# Designing a minibinder for ribose-5-phosphate isomerase

The target is ribose-5-phosphate isomerase from the Parcubacteria group.

Target sequence: MMIFIGSDHRGFELKRFIKNYLVSNVRAPAIDHGPAEYESHDDYVDFAQKVVEGVLEDPWQNRGILICGSGHGMEMTANKYKGIRAVLGFNIAVAQQSREHEDANVLVLPSDWLKPDEAATIVHAWLSTEYGAAERNQRRLDKLSKIEEKNFK

Starting binder sequence: MERLRNEAYDAQYNAAIAAREALRLLRRAGGRARRLRRRFRKARRKARAASDKFFRLAASEDEEVVRRLIRTLRRLYREFARIQRELERILRRQ

Here is the predicted structure of the unmutated complex.
């Protein structure tokens, strides 16, 4: 499993906290696709694209973490890419369910709504949750994949 | 324990890199590698399960549990490397 991380200016400080948490508490460094410095005029789309491209090298094993203010822009951008299942992880239960039911490979954190310790706990719980390969979950994901094949060339 | 957990991370990361390279070669080989594709899919399922187990390790985990995980991940690394070598031979035949 390779872990990619990115943010916009509103998620920048939380991204730094999550990176340090992953090194110190999980012992699993993330690959940071930027920004390296705070920039108030940056565009979240650019950083979302870099993280998603890293995840798509092997979407089965790779994970992405995207951080912005509300999280909506990052979530929508990531889900424009075939093979990405991005979810907004505003609490532990939502994040865990996204792994168990949806086989999510990208977690989006809304920095406006999360304290750093809450966000770190959500990330750790998400990374440690297995996909539940129950028949109904796989059936629904197979239907989603058919939509992707039809709509993304 | 700290050193052992860092070794487990390195083993899971190396297996992930090897799997990514094998997948890249499988995409190039296309239909010429059906048996290797099945073999790759089996190994990839085991690698994902092992990586998930790494992220579930408790801070107080027994060292023997971590050592077994390292052995599993290193075995999976070698399996991906074998698949790569076989794919490279197929791709050279043109």
């Amino acid at each position: 499993m390779m872990i990619f991380i990115g943010s916009d200016h509103r998620g920048f400080e939380l991204k730094r906290f999550i990176k340090n948490y992953l090194v110190s508490n999980v012992r699993a460094p993330a690959i940071d696709h930027g920004p390296a410095e705070y920039e108030s005029h940056d565009d979240y789309v650019d950083f979302a694209q870099k993280v998603v491209e890293g995840v798509l090298e092997d979407p089965w094993q790779n994970r992405g973490i995207l951080i912005c203010g509300s999280g909506h822009g990052m979530e929508m951008t990531a889900n424009k890419y075939k093979g990405i299942r991005a979810v907004l992880g505003f609490n532990i239960a939502v994040a865990q369910q996204s792994r168990e039911h949806e086989d999510a490979n990208v977690l989006v954190l809304p920095s406006d709504w999360l304290k750093p310790d809450e966000a770190a706990t959500i990330v750790h719980a998400w990374l440690s949750t297995e996909y539940g390969a129950a028949e109904r979950n796989q059936r629904r994901l197979d239907k989603l994949s058919k939509i992707e094949e039809k709509n993304f060339k | 324990m700290e050193r052992l957990r860092n070794e487990a991370y390195d083993a899971q990361y190396n297996a992930a890199i090897a799997a990514r390279e094998a997948l890249r070669l499988l995409r190039r080989a296309g239909g010429r590698a059906r048996r290797l594709r099945r073999r790759f899919r089996k190994a990839r399922r085991k690698a994902r399960a092992a990586s998930d187990k790494f992220f579930r390790l408790a801070a107080s985990e027994d060292e023997e549990v971590v050592r077994r995980l390292i052995r599993t991940l290193r075995r999976l690394y070698r399996e991906f490397a074998r698949i790569q070598r076989e794919l490279e031979r197929i791709l050279r035949r043109q």

All structures and binding effects described here are computed predictions; none is measured.

## Along target M1 and V26 to P29

Round 1. What does R5K, in the binder's first helix, do to the starting design?

Prediction: It ranks lower, so the starting design remains the current lead. Binder R5 only grazes target R27, yet the lysine variant cannot be placed reliably on the target. The charge is unchanged, and so faint a contact does not explain the result.

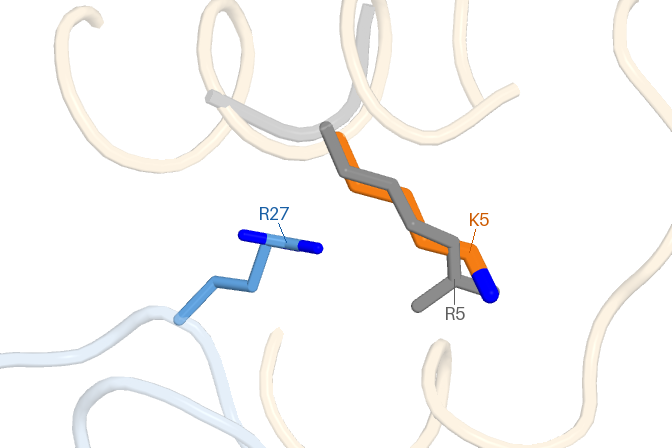
R5K beside target R27, with the old side chain in gray, the new one in orange and the target in blue. The close-ups each come from a single predicted structure, whose polar contacts are dashed; the description keeps to bonds found in a majority of the models.

Round 2. How does F54L+F55Y, in the second helix, fare?

Prediction: Predicted binding is much weaker, with no dependable binding mode. In the current lead, binder F54 skims target V26, R27 and A28, while binder F55 nestles among target M1, I3, V26, A28, L127 and S128. A tyrosine hydroxyl may be unwelcome in that largely nonpolar pocket, but either mutation could contribute.

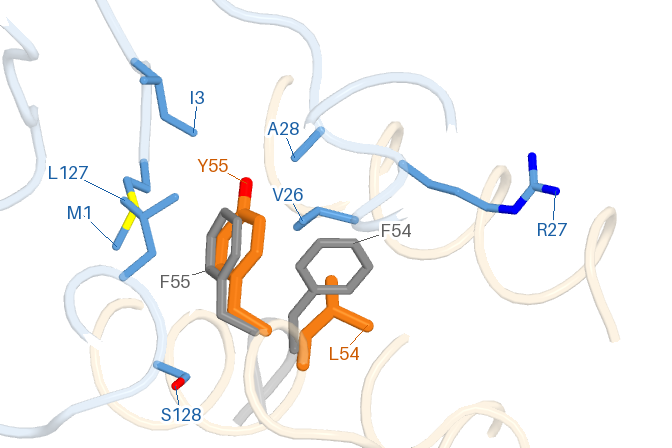
F54L+F55Y overlaid on the earlier pose, with target M1, I3, V26, A28 and L127.

Round 3. What follows from Q12N in the first helix?

Prediction: The variant comes out far behind, and its position on the target is uncertain. Binder Q12 hydrogen-bonds to the backbone of target M1. Asparagine offers the same amide on a chain one carbon shorter, so it may fail to reach.

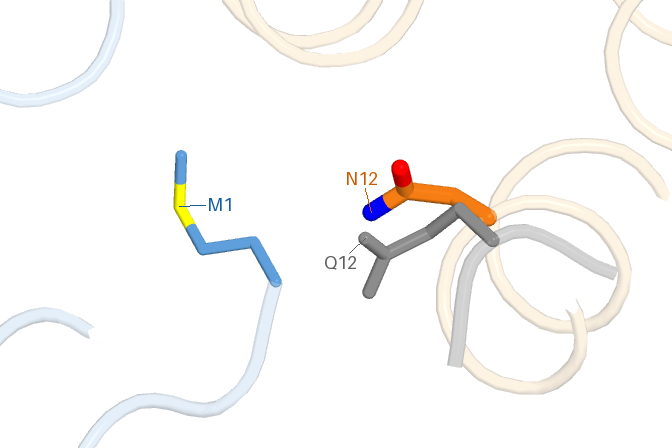
Q12N beside target M1.

## Around target E57 to W60 and across both binder helices

Round 4. How does R5L+Y13H+R20K+R44I compare with the current lead?

Prediction: It ranks far lower and has no convincing placement. Before mutation, binder Y13 and R20 lie against target M2, and R20 forms a salt bridge with target E57. Binder R44 pairs with target D58 and rests on target W60. Isoleucine cannot replace that charge pair, one plausible cost among several simultaneous changes.

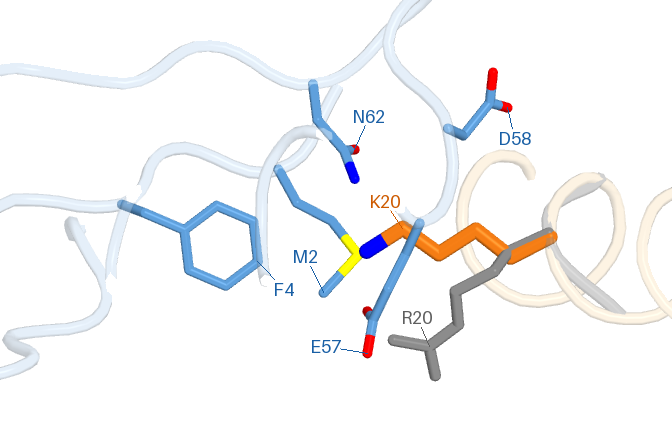
R20K overlaid on the earlier pose, near target M2, E57 and D58.

Round 5. What is the effect of Y9E+L23I+R48N+R56S?

Prediction: The predicted effect is strongly negative, and no reliable complex emerges. In the current lead, binder Y9 covers target A28 and P29, and binder L23 touches target D58. Binder R48 engages target W60 and D103, while binder R56 pairs with target E130. Giving up an aromatic ring and these salt-bridging arginines is probably costly, though their shares cannot be separated.

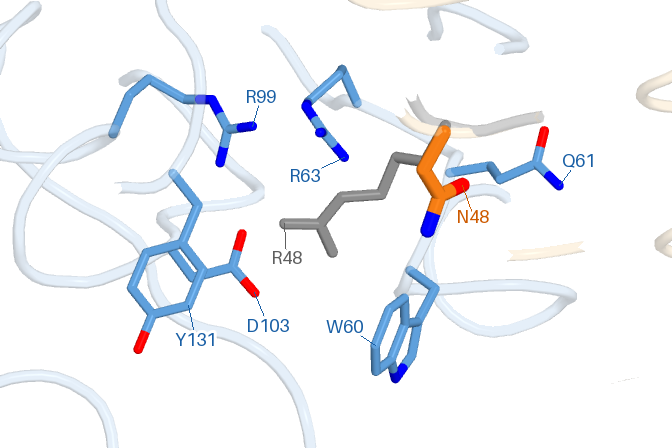
R48N overlaid on the earlier pose, near target W60, R63, R99 and D103.

## Target R27 and the flanks of the pocket

Round 6. What happens with N6D in the first helix?

Prediction: Predicted affinity is much higher, and this variant becomes the current lead. Binder N6 hardly reaches target R27, whereas D6 forms a salt bridge with it. Binder F55 also gains a backbone hydrogen bond with target H124. Aspartate is about the size of asparagine, so the benefit likely comes from adding a complementary charge without adding bulk.

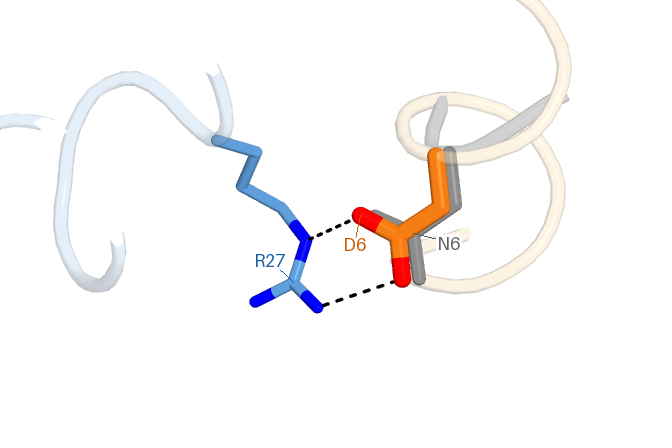
N6D beside target R27.

Round 7. Where does R20I+S51F, with one mutation in each helix, rank?

Prediction: It ranks far below the current lead, with no trustworthy pose. Binder R20 had paired with target E57, and the small binder S51 sat against target M1. Phenylalanine may crowd that methionine, and isoleucine cannot make the salt bridge. This round alone cannot distinguish the two effects.

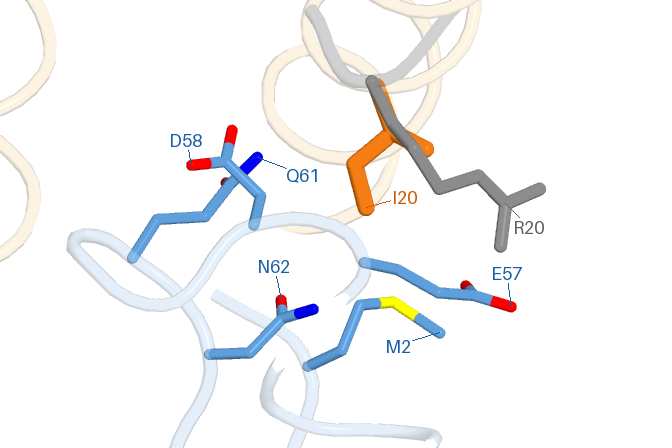
R20I near target M2, E57, D58 and Q61.

Round 8. How does R44V+F54Y, in the second helix, turn out?

Prediction: Predicted binding is far weaker, and the variant's placement is unresolved. Valine lacks the charge and reach that binder R44 uses at target D58 and W60. Tyrosine at binder position 54 adds a hydroxyl near target V26 and A28. As in round 4, losing R44 is a plausible but unisolated cause.

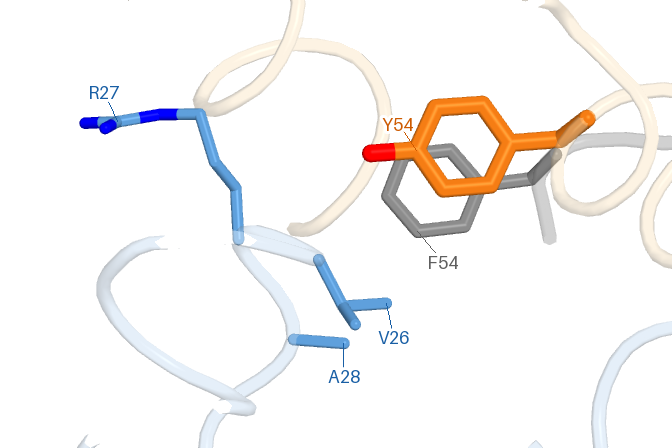
F54Y overlaid on the earlier pose, beside target V26, R27 and A28.

Round 9. What does R5K+L23I+D52V+A59F do?

Prediction: The predicted effect is positive, and all four mutations enter the current lead. Binder D52 sat close to the like-charged target E130; V52 removes that charge and lies against target S128 and E130. In the loop after the second helix, binder F59 reaches target N25 and H124, where alanine had no lasting contact. Binder I23 keeps leucine's contact with target D58, while binder K5 touches target R27 less than arginine did.

Nearby, binder F54 and A58 settle against target A28 and V26, respectively. Binder R56 trades its contacts with target E130 for a hydrogen bond to the backbone of target S128. Less repulsion and more packing probably explain the gain. R5K ranked lower alone, so its inclusion here does not show that it helps.

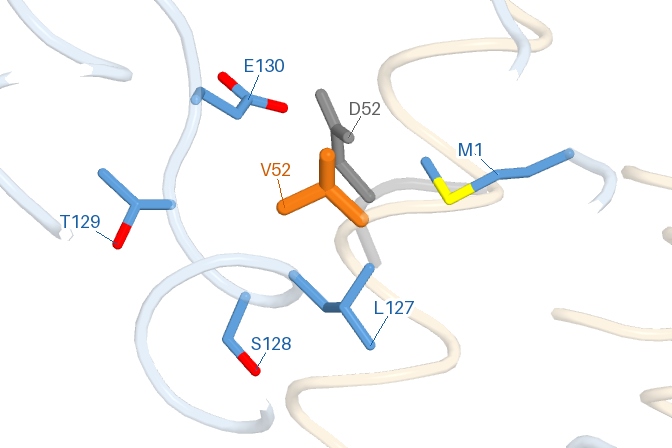
D52V near target M1, S128 and E130.

## The second helix against target W60 and the pocket

Round 10. What comes of E2V+R44L+R48F+A49R?

Prediction: The variant falls far behind the current lead and adopts a different pose. The salt bridges from binder E2, R44 and R48 to target R27, D58 and D103, respectively, disappear. Binder L44 now meets target W113, and binder F48 lies among target N91, I92, E118, T121 and I122. Binder V2 and R49 have no steady partners. The original charged residues may help specify where the binder sits.

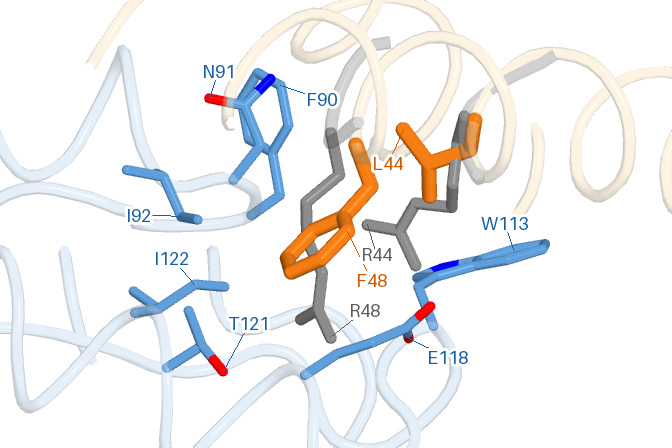
R44L+R48F with the earlier binder overlaid on the variant's pose, near target I92, W113, E118 and I122.

Round 11. How does the current lead respond to F55Y+R56V?

Prediction: Predicted affinity is much lower. Binder Y55 keeps phenylalanine's pocket contacts, and binder V56 still touches target S128 but loses the hydrogen bond to its backbone. Elsewhere, binder Y9 loses its hydrogen bond to target P29, and binder A16 and R45 part from target M1 and W60. A buried hydroxyl, the shorter residue at 56, or both may disturb the fit.

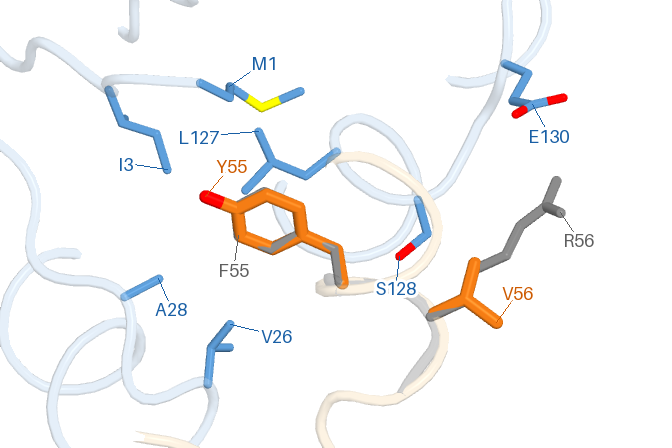
F55Y+R56V with target M1, I3, V26, L127, S128 and E130.

Round 12. What about Y13Q+R56H, which spans both helices?

Prediction: This pair ranks far lower. Binder Q13 only brushes target M1 and M2, where tyrosine lay against M2. Binder H56, like valine, touches target S128 without the hydrogen bond. Binder Q12 also loses its bond to target M1, and binder I17 and R45 lose contact with target M2 and W60. The original side chains may support their neighbors' contacts as well as their own.

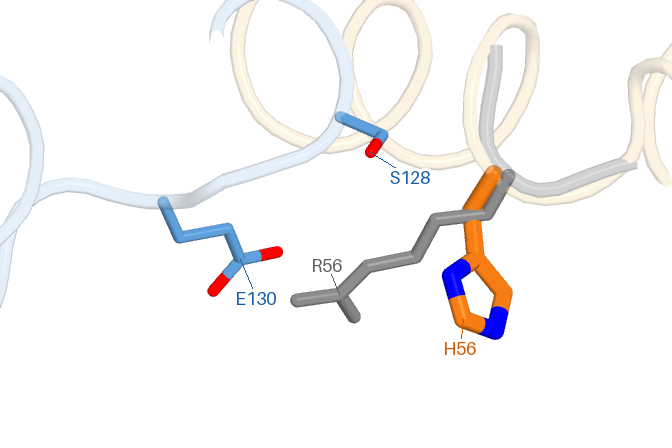
R56H beside target S128 and E130.

Round 13. What does F55W do by itself?

Prediction: Its predicted effect is strongly negative. Binder W55 retains every contact of phenylalanine and adds target L22, so the contacts do not explain the drop. The larger ring may strain the pocket. Together with the tyrosine variants, this suggests a site closely matched to phenylalanine.

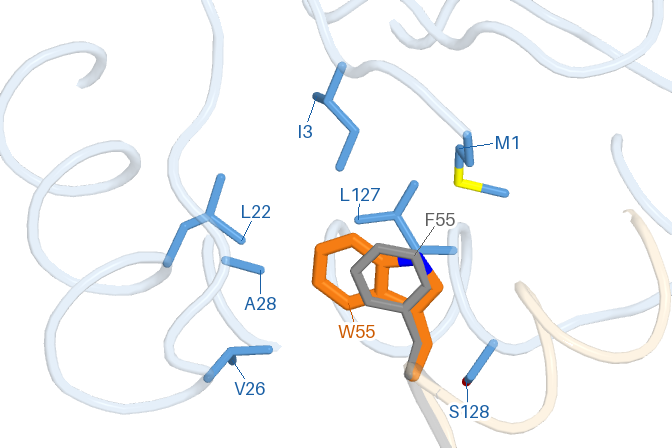
F55W among target M1, I3, L22, V26, A28 and L127.

## Beside target A28 and E57

Round 14. How does F54L fare alone?

Prediction: It comes out behind the current lead. Binder F54 rests against target A28, whereas leucine makes no persistent contact, perhaps because it has less reach. Binder Y9 gains contact with target R27 and binder R48 pairs with target E130, but these apparently do not compensate.

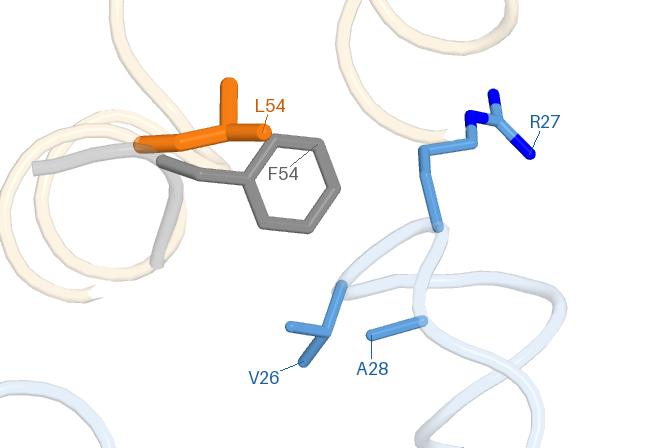
F54L beside target V26, R27 and A28.

Round 15. What is the result of Y9F+R20I in the first helix?

Prediction: Predicted binding is stronger, and both mutations are kept. Binder F9 still covers target A28 and P29, without tyrosine's hydrogen bond to the P29 backbone. Binder I20 gives up the salt bridge with target E57 and the contact with target M2, lying instead against target E57 and D58. Binder A16 gains a backbone hydrogen bond with target Q61.

Nonpolar packing seems sufficient at both mutated positions, though neither mutation can be credited alone. The result also points to S51F as the likelier problem in round 7, although the surrounding sequence differs.

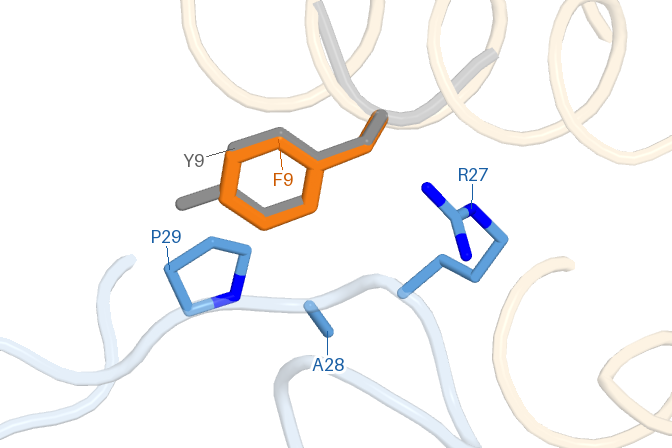
Y9F beside target R27, A28 and P29.

## The whole interface

The best design carries R5K+N6D+Y9F+R20I+L23I+D52V+A59F. It ranks far higher than the start, and its interface is predicted with confidence.

Final binder sequence: MERLKDEAFDAQYNAAIAAIEAIRLLRRAGGRARRLRRRFRKARRKARAASVKFFRLAFSEDEEVVRRLIRTLRRLYREFARIQRELERILRRQ

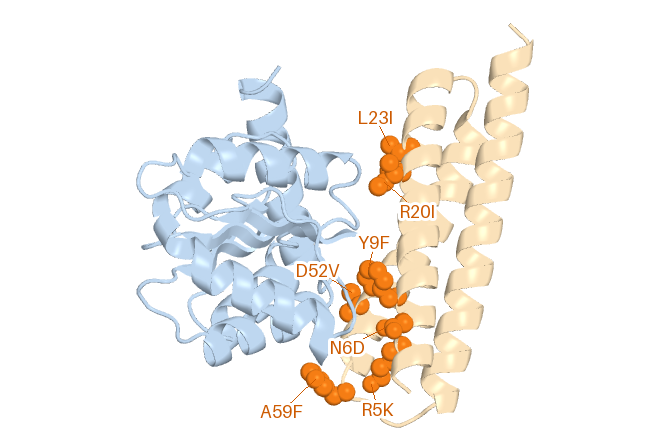
The final complex, with the target in pale blue, the binder in pale orange and side chains that differ from the start as orange spheres.

What does this target want from a binder? The clearest evidence comes from single mutations. The predictions favor aspartate at binder position 6 opposite target R27, and glutamine at 12 to reach the backbone of target M1. They also favor phenylalanine at both 54, against target A28, and 55, in the nonpolar pocket.

Combined mutations give less direct support for nonpolar binder residues: F9, I20, V52 and F59. They likewise favor keeping binder Y13 against target M2, a small residue at 51, arginines at 44 and 48 around target W60, and arginine at 56 beside target S128.

The predictions argue against shortening binder residues 12 or 54, enlarging the ring at 55, or removing several salt bridges together. Bulk at 51 and a negative charge facing target E130 are probably best avoided too.